# Residue replacements in a minibinder against the ATP synthase epsilon chain

## The starting design and how it sits

The target is the ATP synthase epsilon chain from the Pelagibacteraceae bacterium TMED170, possibly one domain of it. In ATP synthase, this subunit belongs to the rotating central stalk. The binder is a minibinder of 88 residues. Everything below is computed, not measured: the structures are predicted, and each outcome is a model's judgement of the interface, with no assay behind it.

Target sequence: MSESFNLEIISPENIIFKSDVIEVTIPAFEGLMSILKDHIPLVTFLRPGFIQVKTKDSSKKFYIEEGTVEFTNNQLLILSSSAKNLEYFKKDKINEMILDSKKEINNEEISDKERYILSYKIETLNEINL

Starting binder sequence: GEKVSRKKILKLLRRIMRRLGGIPPDISEDEIDDMSAEELLELFAEAAESRGPPPEEQRELARDLIRFLRKVVRAEAEEDEEDRRRSQ

Predicted starting complex, target first:
């Protein structure tokens, strides 16, 4: 019995990830939600966080700052300019991203919305280092 | 892969445009299916302009999709330019 469905995570330039998967957890606008085979159709968008992917053999995490999600006919499509596989994140790069974001959050020229997104990004990146 | 990804992107954009009420009624499904990424971007941006301000969540979704579509258009243009240089 197949419990899997198809997932594609796509940037404007290339396919970030394509596989049959068992469960995907997304940081949807409404909150964290899990998608399994035969989930009802949906279209939503993502807030900064992690896409967690479970396959038969492994699990994978993708860092994401934004994205659009569509699920229909057991096919999950995620469009994002920012999705990155955490397997390729080096600790030094993550620390650099945190430091850069901390510098930017102290910039008085950014909006309150930009400051909120930066603070959430810093919190998310710190969780990777754990 | 990449060819299927573009078709799915455009299909998703059409669904979202319908959800936001952004498809003019005088444009048929066949016409939209034939549109390039650039043509769809122009249509989507025009529709967003003409409808007045939607709820905040819908504005964020539309902005993200327009930004993503602009990057698709840019990536296509760069690939076409590279192909022309190789064929010289």
């Amino acid at each position: 019995m197949s419990e899997s469905f198809n997932l594609e995570i796509i940037s404007p330039e290339n396919i970030i990830f394509k596989s049959d998967v068992i469960e995907v957890t997304i940081p949807a606008f409404e909150g964290l939600m899990s998608i399994l085979k035969d989930h009802i159709p949906l279209v939503t968008f993502l807030r900064p966080g992690f896409i967690q992917v479970k396959t038969k053999d492994s699990s994978k995490k993708f860092y994401i700052e934004e994205g659009t999600v569509e699920f229909t006919n057991n096919q999950l499509l995620i469009l994002s300019s920012s999705a990155k596989n955490l397997e390729y994140f080096k600790k030094d790069k993550i620390n650099e991203m945190i430091l850069d974001s901390k510098k930017e959050i102290n910039n008085e020229e950014i909006s309150d919305k930009e400051r909120y997104i930066l603070s959430y990004k810093i919190e998310t990146l710190n969780e990777i280092n754990l | 892969g990449e060819k299927v990804s573009r078709k799915k992107i455009l299909k998703l954009l059409r669904r979202i445009m319908r959800r936001l009420g952004g498809i003019p009624p005088d444009i048929s499904e066949d016409e939209i299916d034939d549109m390039s990424a650039e043509e769809l971007l122009e249509l989507f941006a025009e529709a967003a302009e003409s409808r007045g301000p939607p709820p905040e969540e819908q504005r964020e979704l539309a902005r993200d999709l327009i930004r993503f579509l602009r990057k698709v258009v840019r990536a296509e243009a760069e690939e076409d330019e590279e192909d022309r240089r190789r064929s010289q």

The starting design meets the target with its first and fourth helices. The site is largely built from strands, with short loops at its edges, and it mixes greasy residues (Ile10, Val43, Phe45, Leu77, Leu79) with acidic ones (Glu8, Glu13, Glu70).

On helix 1 of the binder, Lys8 forms a salt bridge with target Glu8 and Arg15 forms one with target Glu70. Between them, Ile9 rests against Ile10 and Leu79, Leu12 against Glu70, Leu77 and Leu79, and Ile16 against Val43. On helix 4, Leu61 covers Phe45 and Thr68, while Phe68 reaches Ser11, Pro12, Leu79 and Ser80. Lys71 and Val72 both lie against Pro12. One feature looks unfavorable: binder Arg63 sits near target Lys113, a like charge, although Glu60 pairs with that same lysine.

## Ile9Leu

The first round makes one replacement on helix 1, Ile9Leu. Predicted affinity rises, and the variant becomes the best design so far. The contacts do not explain the gain. Ile9 packs against target Ile10 and Leu79, whereas Leu9 makes only light contact with Ile10 and Pro12. The two side chains are equally greasy and differ only in shape, so the benefit may lie in how the whole binder settles, which this residue's own contacts do not show.

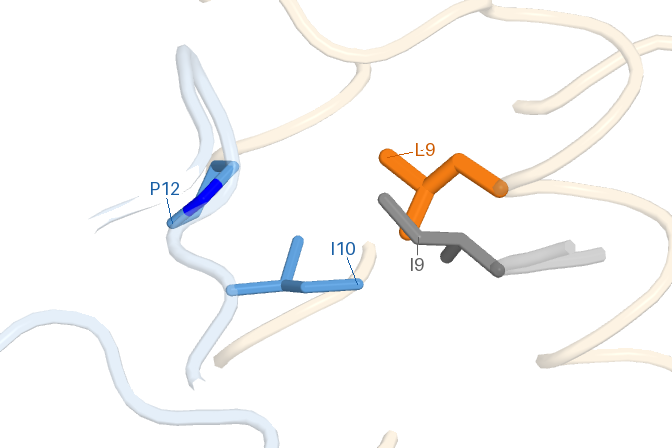
Close-up of Ile9Leu with the old binder laid onto the new pose: old side chain gray, new one orange, target residues Ile10 and Pro12 blue. Dashes in these pictures mark polar contacts in a single prediction; the text goes by what most predictions agree on, which may be fewer bonds.

## Leu20Ala and Val72Ala

This round trims two greasy side chains at once, Leu20Ala on helix 1 and Val72Ala on helix 4. The pair is expected to reduce affinity, and the best design so far stays as it is. Before the change, Leu20 only grazes target Val43, while Val72 packs against Pro12. The variant has no reliably predicted pose, so its new contacts cannot be read. Alanine offers less greasy surface than either residue, which probably contributes, but the round cannot say which position matters more.

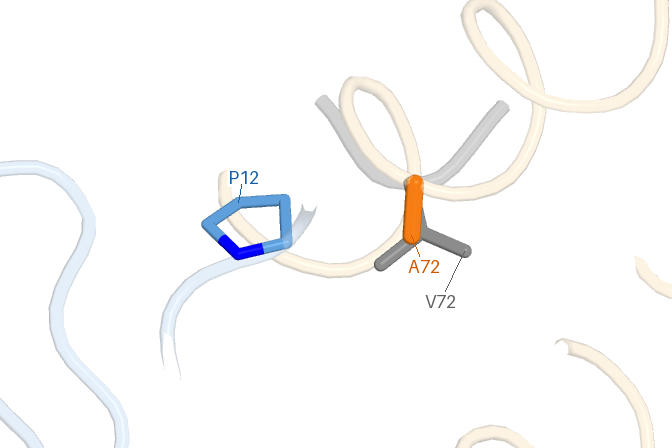
Close-up of Val72Ala, with target residue Pro12.

## Leu61Val

Here a single replacement on helix 4, Leu61Val, shortens a side chain in the middle of the interface. It is predicted to enhance affinity, and it is carried forward. Val61 keeps the partners Leu61 has in the best design so far: target Val43, Thr44 and Phe45. The differences appear nearby. Val4 now packs against Ile15, Glu56 against Phe29, and Glu57 hydrogen-bonds to Thr44. A plausible reading is that the smaller side chain keeps the greasy contact while letting its surroundings sit closer.

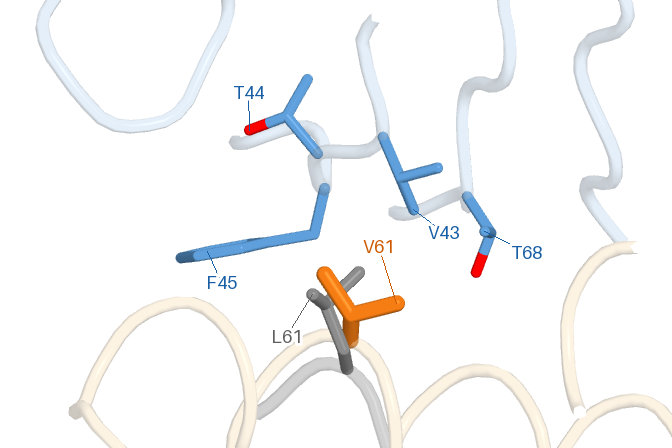
Close-up of Leu61Val, with target residues Val43, Thr44, Phe45 and Thr68.

## Phe68His

The next replacement is Phe68His, on helix 4. Predicted affinity falls steeply, and the variant is dropped. In the best design so far, Phe68 packs against target Ser11, Pro12, Leu79 and Ser80, one of the broadest contacts in the interface. With histidine, the model no longer settles on a trustworthy pose. Histidine keeps an aromatic ring, but a smaller and more polar one, which likely suits the greasy surface of Pro12 and Leu79 less well.

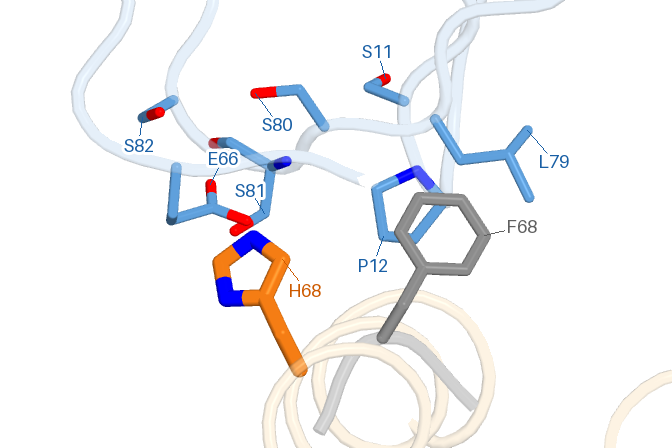
Close-up of Phe68His, the variant laid onto the earlier design's pose, with target residues Ser11, Pro12, Glu66, Leu79, Ser80, Ser81 and Ser82.

## Ile16Lys and Asp64Trp

Two replacements come together, Ile16Lys on helix 1 and Asp64Trp on helix 4. Together they are expected to reduce affinity by a large margin, and neither is kept. Taken locally, this is surprising. Ile16 packs against target Glu70, and Lys16 forms a salt bridge with it. Asp64 only brushes Phe45, Gly67 and Thr68, whereas Trp64 packs against all three, adds Leu79 and Ser80, and hydrogen-bonds to Glu66. Elsewhere, however, Val4 loses its packing on Ile10 and Glu13 and its backbone-to-backbone hydrogen bond with Glu13. The large tryptophan may gain its contacts at the expense of that end of the binder, though the pair cannot be separated.

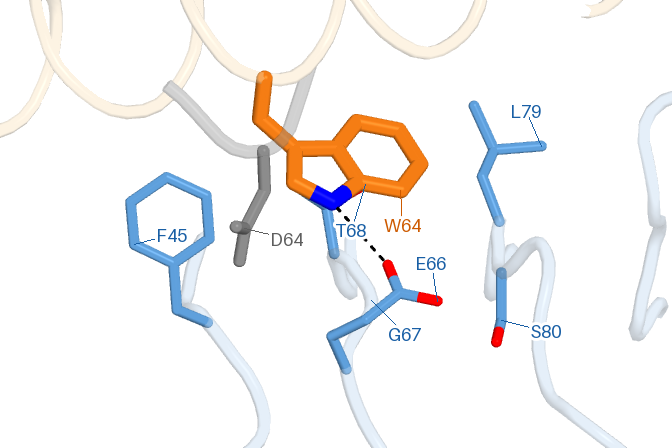
Close-up of Asp64Trp, with target residues Phe45, Glu66, Gly67, Thr68, Leu79 and Ser80.

## Leu65Met

Leu65Met is a mild change on helix 4, one greasy side chain for another. Predicted affinity nevertheless falls, and leucine stays. Both Leu65 and Met65 pack against target Thr68, so the listed contacts give no reason for the loss. Methionine is the more flexible of the two, which may count against it, but nothing in the contacts confirms this.

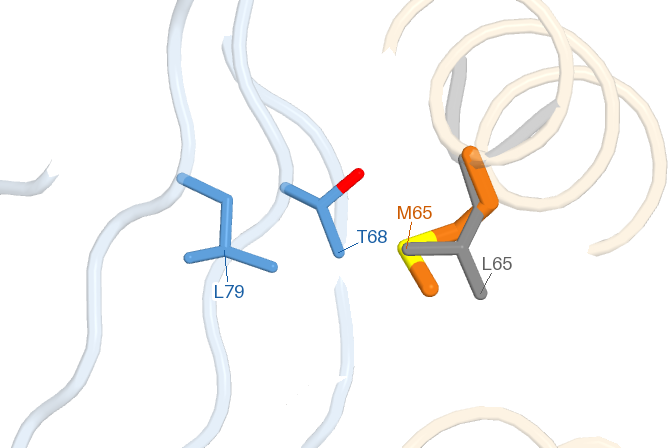
Close-up of Leu65Met, with target residues Thr68 and Leu79.

## Arg19Lys and Lys71Asp

This round pairs Arg19Lys on helix 1 with Lys71Asp on helix 4. The variant is predicted to bind better and becomes the best design so far. Arg19 packs against target Val43 and forms a salt bridge with Glu70; Lys19 keeps the salt bridge and now packs against Glu70 instead. Lys71 lies against Pro12 and Ser81 and hydrogen-bonds to Ser81. Asp71, though opposite in charge, keeps the hydrogen bond and the contact with Pro12. Glu56 loses its packing on Phe29. The key polar links survive, but the contacts do not show where the gain arises, and the credit cannot be divided.

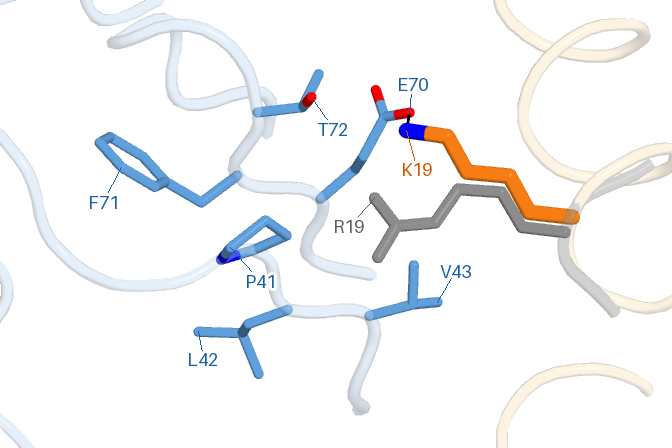
Close-up of Arg19Lys, with target residues Pro41, Leu42, Val43, Glu70, Phe71 and Thr72.

## Asp64Ser and Glu78Arg

Both replacements in this round, Asp64Ser and Glu78Arg, fall on helix 4. Together they are expected to enhance affinity, and both are carried forward. Asp64 touches Phe45, Leu46, Gly67 and Thr68 only lightly. The side chain of Ser64 hydrogen-bonds to the backbone of Gly67 and Thr68, and also to the side chain of Thr68. Glu78 sits near target Glu13, a like charge; Arg78 forms a salt bridge with it. Turning that repulsion into attraction is a likely contributor, though Ser64 may matter as much. Glu56 regains Phe29, and the backbone of Leu65 gains a hydrogen bond to Thr68, while Arg6 loses one to the backbone of Pro12.

## Lys8Arg, Glu57Arg, Val61Gln and Leu65Lys

Four positions change at once: Lys8Arg on helix 1, and Glu57Arg, Val61Gln and Leu65Lys on helix 4. The set is predicted to weaken binding severely, and the best design so far is unchanged. In that design, Lys8 pairs with target Glu8 but lies near the like charge of Lys18. Glu57 packs against Phe29 and Phe45 and hydrogen-bonds to Thr44. Val61 covers Thr44 and Phe45, and Leu65 packs on Thr68 while its backbone hydrogen-bonds to the same residue. The variant yields no dependable pose. Putting polar or charged groups in place of two greasy residues probably hurts, but the four effects cannot be told apart.

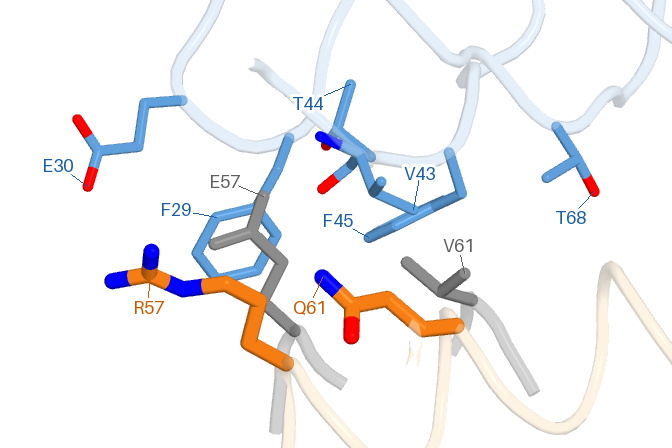
Close-up of Glu57Arg and Val61Gln, the variant laid onto the earlier design's pose, with target residues Phe29, Glu30, Val43, Thr44, Phe45 and Thr68.

## Phe68Leu

Position 68 is tested again, this time with Phe68Leu alone. Predicted affinity drops sharply, and phenylalanine stays. Phe68 still packs against target Ser11, Pro12, Leu79 and Ser80, and the leucine variant, like the histidine one, has no pose the model trusts. Leucine is greasy but smaller and not aromatic. Taken with the earlier loss to histidine, this suggests that neither a ring nor greasiness is enough by itself; the site appears to want a large side chain that has both.

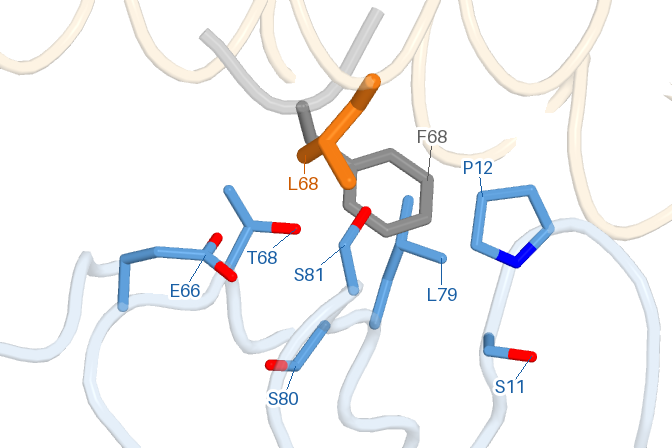
Close-up of Phe68Leu, with target residues Ser11, Pro12, Glu66, Thr68, Leu79, Ser80 and Ser81.

## Glu2Ala, Val4Tyr, Lys19Phe and Glu57Arg

This round combines Glu2Ala and Val4Tyr in the leading loop with Lys19Phe on helix 1 and Glu57Arg on helix 4. A large fall in affinity is predicted, and none of the four is kept. Position 2 is little affected: its backbone-to-backbone hydrogen bond with Ile15 remains. Val4 packs against Ile10, Glu13, Asn14 and Ile15 and shares a backbone-to-backbone hydrogen bond with Glu13; Tyr4 touches only Ile10 and Pro12. Lys19 gives up its salt bridge with Glu70, and Phe19 turns to Pro41, Leu42 and Val43. Arg57 swaps Phe29, Phe45 and Thr44 for a salt bridge with Glu30. Leu9, Glu56 and Ser64 also lose contacts. An uncharged phenylalanine cannot replace the lysine's pairing with Glu70, which may be part of the cost.

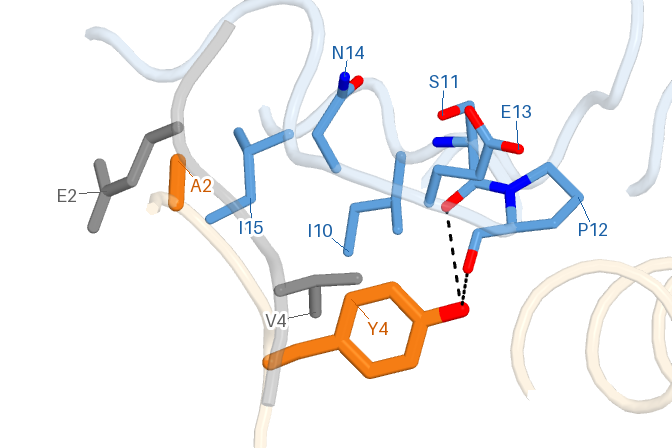
Close-up of Val4Tyr and Glu2Ala, with target residues Ile10, Ser11, Pro12, Glu13, Asn14 and Ile15.

## Leu12Ala and Ile23Lys

Leu12Ala, on helix 1, is paired with Ile23Lys, in the loop that follows. Predicted affinity falls, and the best design so far stands. Leu12 packs against target Leu77, while the much smaller Ala12 scarcely reaches it. Position 23 has no steady contact with the target before or after. Leu9 also loses Pro12, and Lys19 its packing on Glu70. The lost greasy contact at Leu77 is the likelier cause, though Ile23Lys could still act through the binder's own fold.

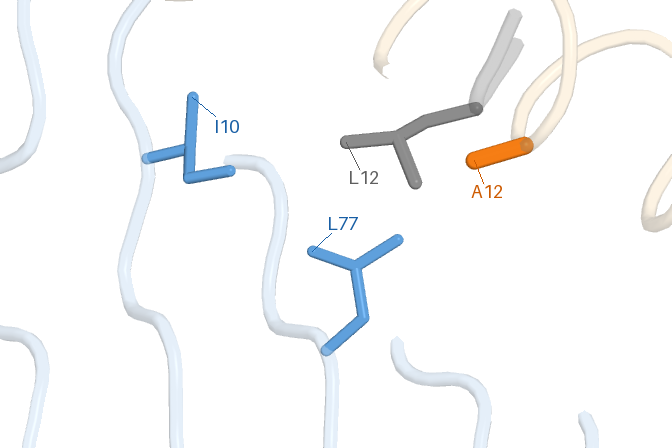
Close-up of Leu12Ala, with target residues Ile10 and Leu77.

## Gly1Ser, Lys7His, Lys8Tyr and Glu60Gly

Four replacements arrive together: Gly1Ser at the start of the chain, Lys7His and Lys8Tyr on helix 1, and Glu60Gly on helix 4. The set is expected to raise affinity, and all four are carried forward. Position 1 makes the same faint contact with Asn14 and Ile15 as before, and position 7 touches nothing steadily in either version. The clearest change is at position 8. Lys8 pairs with target Glu8 but sits near the like charge of Lys18; Tyr8 hydrogen-bonds to Glu8 and packs against it. Being neutral, tyrosine removes the clash of charges, which may help. Gly60 gives up most of Glu60's contact with Phe45, while Val61 gains Val43 and Arg67 gains Glu66. No single replacement can claim the gain.

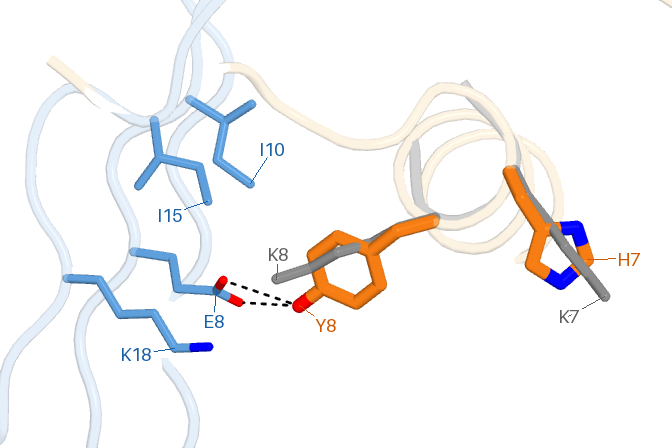
Close-up of Lys8Tyr and Lys7His, with target residues Glu8, Ile10, Ile15 and Lys18.

## Tyr8Glu and Leu9Ala

Two neighbors on helix 1 change next, Tyr8Glu and Leu9Ala. Predicted affinity falls by a wide margin, and both are rejected. Tyr8 hydrogen-bonds to target Glu8 and packs on it, whereas Glu8 of the binder makes no steady contact. Leu9 packs against Pro12; Ala9 just grazes Ile10. The leading loop also loosens, as Glu2 loses its backbone-to-backbone hydrogen bond with Ile15 and Val4 loses both its own with Glu13 and its packing on Ile10. New contacts from Ser5, Glu57 and Leu65 do not make up for this. A negative charge facing the target's own glutamate is a probable problem, but the smaller Ala9 may share the blame.

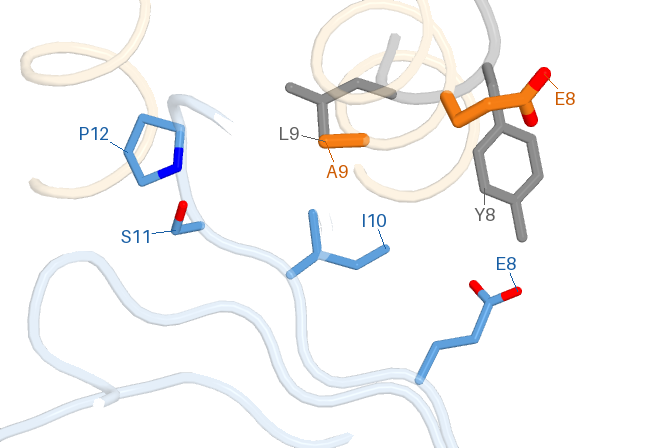
Close-up of Tyr8Glu and Leu9Ala, with target residues Glu8, Ile10, Ser11 and Pro12.

## Ser1Gln, Val61Phe, Val72Ile and Arg78Leu

This round joins Ser1Gln at the start of the chain to Val61Phe, Val72Ile and Arg78Leu on helix 4. The combination is predicted to bind far less well, and nothing is carried forward. Several local contacts hold or grow: Gln1 packs on Asn14, Phe61 keeps Val43, Thr44 and Phe45 and adds Thr68, and Ile72 stays on Pro12. Leu13 and Ile16 also pick up greasy contacts. Against this, Leu78 cannot form the salt bridge Arg78 makes with target Glu13. Hydrogen bonds from Glu57 to Thr44, from Ser64 to the backbone of Gly67, and from the backbone of Leu65 to Thr68 disappear too. The lost polar links may outweigh the added greasy contact, but which replacement does the damage is unresolved.

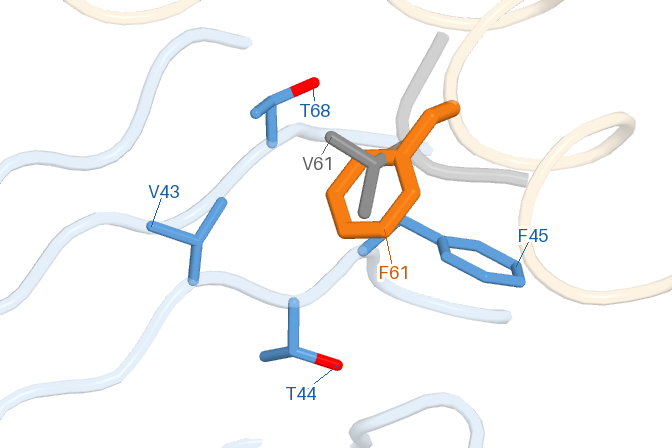
Close-up of Val61Phe, with target residues Val43, Thr44, Phe45 and Thr68.

## Arg14Leu and Ala75Thr

Arg14Leu on helix 1 is tried with Ala75Thr on helix 4. The pair is expected to reduce affinity, and the best design so far remains. Position 14 has no steady target contact in either form, and both Ala75 and Thr75 pack against Glu13. Leu13, Ile16 and Leu65 gain packing, while the backbone of Leu65 loses its hydrogen bond to Thr68. These contacts do not clearly account for the fall.

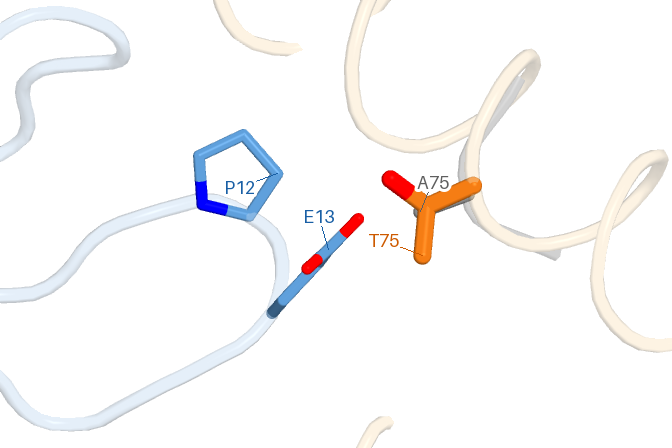
Close-up of Ala75Thr, from the round that also carries Arg14Leu, with target residues Pro12 and Glu13.

## Glu57Gly

Glu57Gly strips the side chain from a helix 4 position that looks busy. Predicted affinity is essentially unchanged, and the best design so far is retained. Glu57 packs against Phe29 and Phe45 and hydrogen-bonds to Thr44; Gly57 has no steady contact at all. Glu56 also loses Phe29, and Arg67 loses Glu66. That so much can go at so little predicted cost suggests these contacts, at the edge of the interface, contribute little.

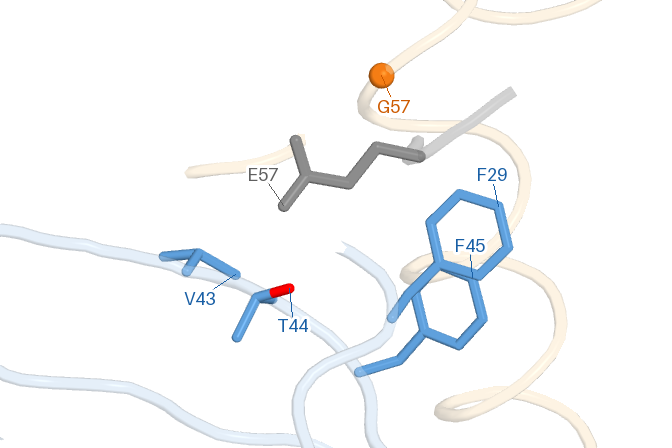
Close-up of Glu57Gly, with target residues Phe29, Val43, Thr44 and Phe45.

## Ala75Thr

Ala75Thr now appears without a partner. It leaves predicted affinity about where it was, and alanine is kept. Ala75 packs on target Glu13, and Thr75 on Glu13 and Pro12, a small addition with no visible benefit. Since this replacement is nearly neutral alone, the earlier fall alongside Arg14Leu more likely involves position 14 or the combination.

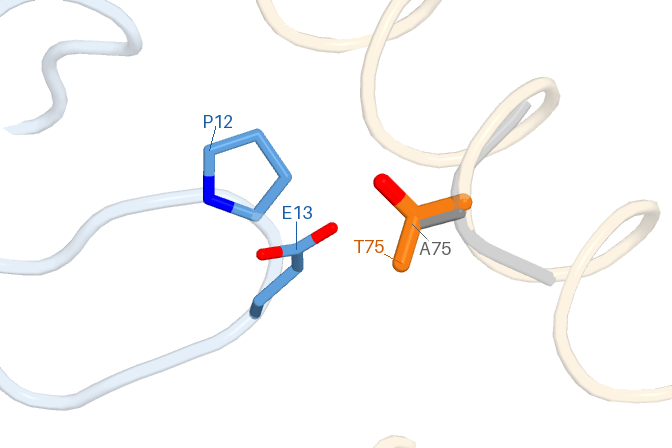
Close-up of Ala75Thr as a single replacement, with target residues Pro12 and Glu13.

## Glu2Asp, Arg15Glu, Glu56Pro and Arg67Trp

This round brings together Glu2Asp in the leading loop, Arg15Glu on helix 1, and Glu56Pro and Arg67Trp on helix 4. Predicted affinity falls heavily, and the best design so far is not displaced. Asp2 loses the backbone-to-backbone hydrogen bond with Ile15. Arg15 forms a salt bridge with target Glu70, and Glu15 has no steady contact. Pro56 leaves Phe29 for Lys113 and Glu114, and Trp67 moves from Glu66 to Pro12 and Ser81. Glu57 and Val61 lose contacts as well, while Leu20 gains Phe45. Reversing the charge opposite Glu70 is a likely source of trouble, but it is not isolated from the other three.

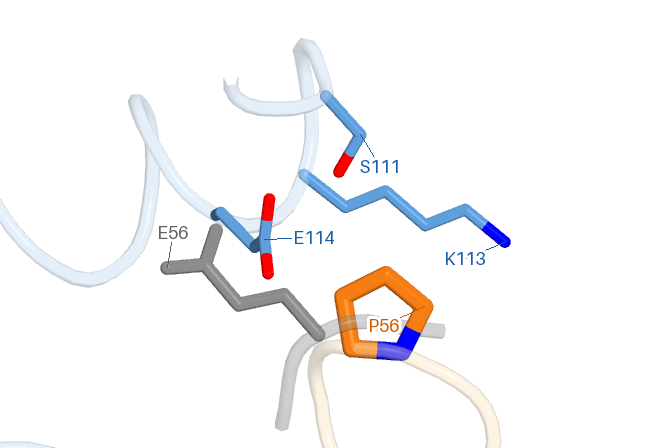
Close-up of Glu56Pro, the old binder laid onto the new pose, with target residues Ser111, Lys113 and Glu114.

## The best design overall

The best design overall is the one that took on Gly1Ser, Lys7His, Lys8Tyr and Glu60Gly, on top of Ile9Leu, Leu61Val, Arg19Lys, Lys71Asp, Asp64Ser and Glu78Arg. Its predicted affinity is far higher than that of the starting design, and its interface is predicted with confidence. Whether it binds in reality is unknown.

Best binder sequence: SEKVSRHYLLKLLRRIMRKLGGIPPDISEDEIDDMSAEELLELFAEAAESRGPPPEEQRGVARSLIRFLRDVVRAEAREDEEDRRRSQ

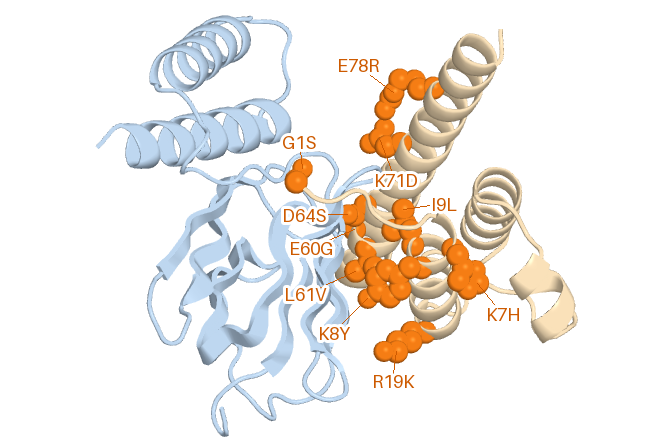
The whole complex, target pale blue and binder pale orange, with the side chains that differ from the starting design shown as orange spheres.

## What this target wants from a binder

The predictions most clearly favor a phenylalanine at position 68, set against Ser11, Pro12, Leu79 and Ser80. Histidine and leucine each fail there as single replacements, so a large, greasy aromatic side chain is the safest choice.

Around it, compact greasy residues are favored. Valine beats leucine at position 61, against Val43, Thr44 and Phe45; glutamine and phenylalanine there appear only in sets that fare far worse. Leucine beats isoleucine at position 9 and methionine at position 65. Leu12 and Val72 also seem worth keeping, though alanine was tried at each only alongside another change.

The target's acidic residues call for positive or neutral polar partners. Arg15 and Lys19 pair with Glu70, Arg78 pairs with Glu13, and Tyr8 hydrogen-bonds to Glu8. Reversing or removing these groups coincides with large predicted losses, always in company with other replacements, so the lesson is probable, not proven. Ser64, with its hydrogen bonds to Gly67 and Thr68, belongs to a favorable pair, while tryptophan there belongs to an unfavorable one despite its many contacts.

Some positions are more forgiving. Glycine at 57 and threonine at 75 change almost nothing, although arginine at 57 occurs only in failing sets. The predictions therefore favor protecting Phe68 and its greasy neighbors first, matching charge to the target's glutamates second, and distrusting bulky additions that win contacts in one place while the leading loop or the hydrogen bonds near Thr68 come undone.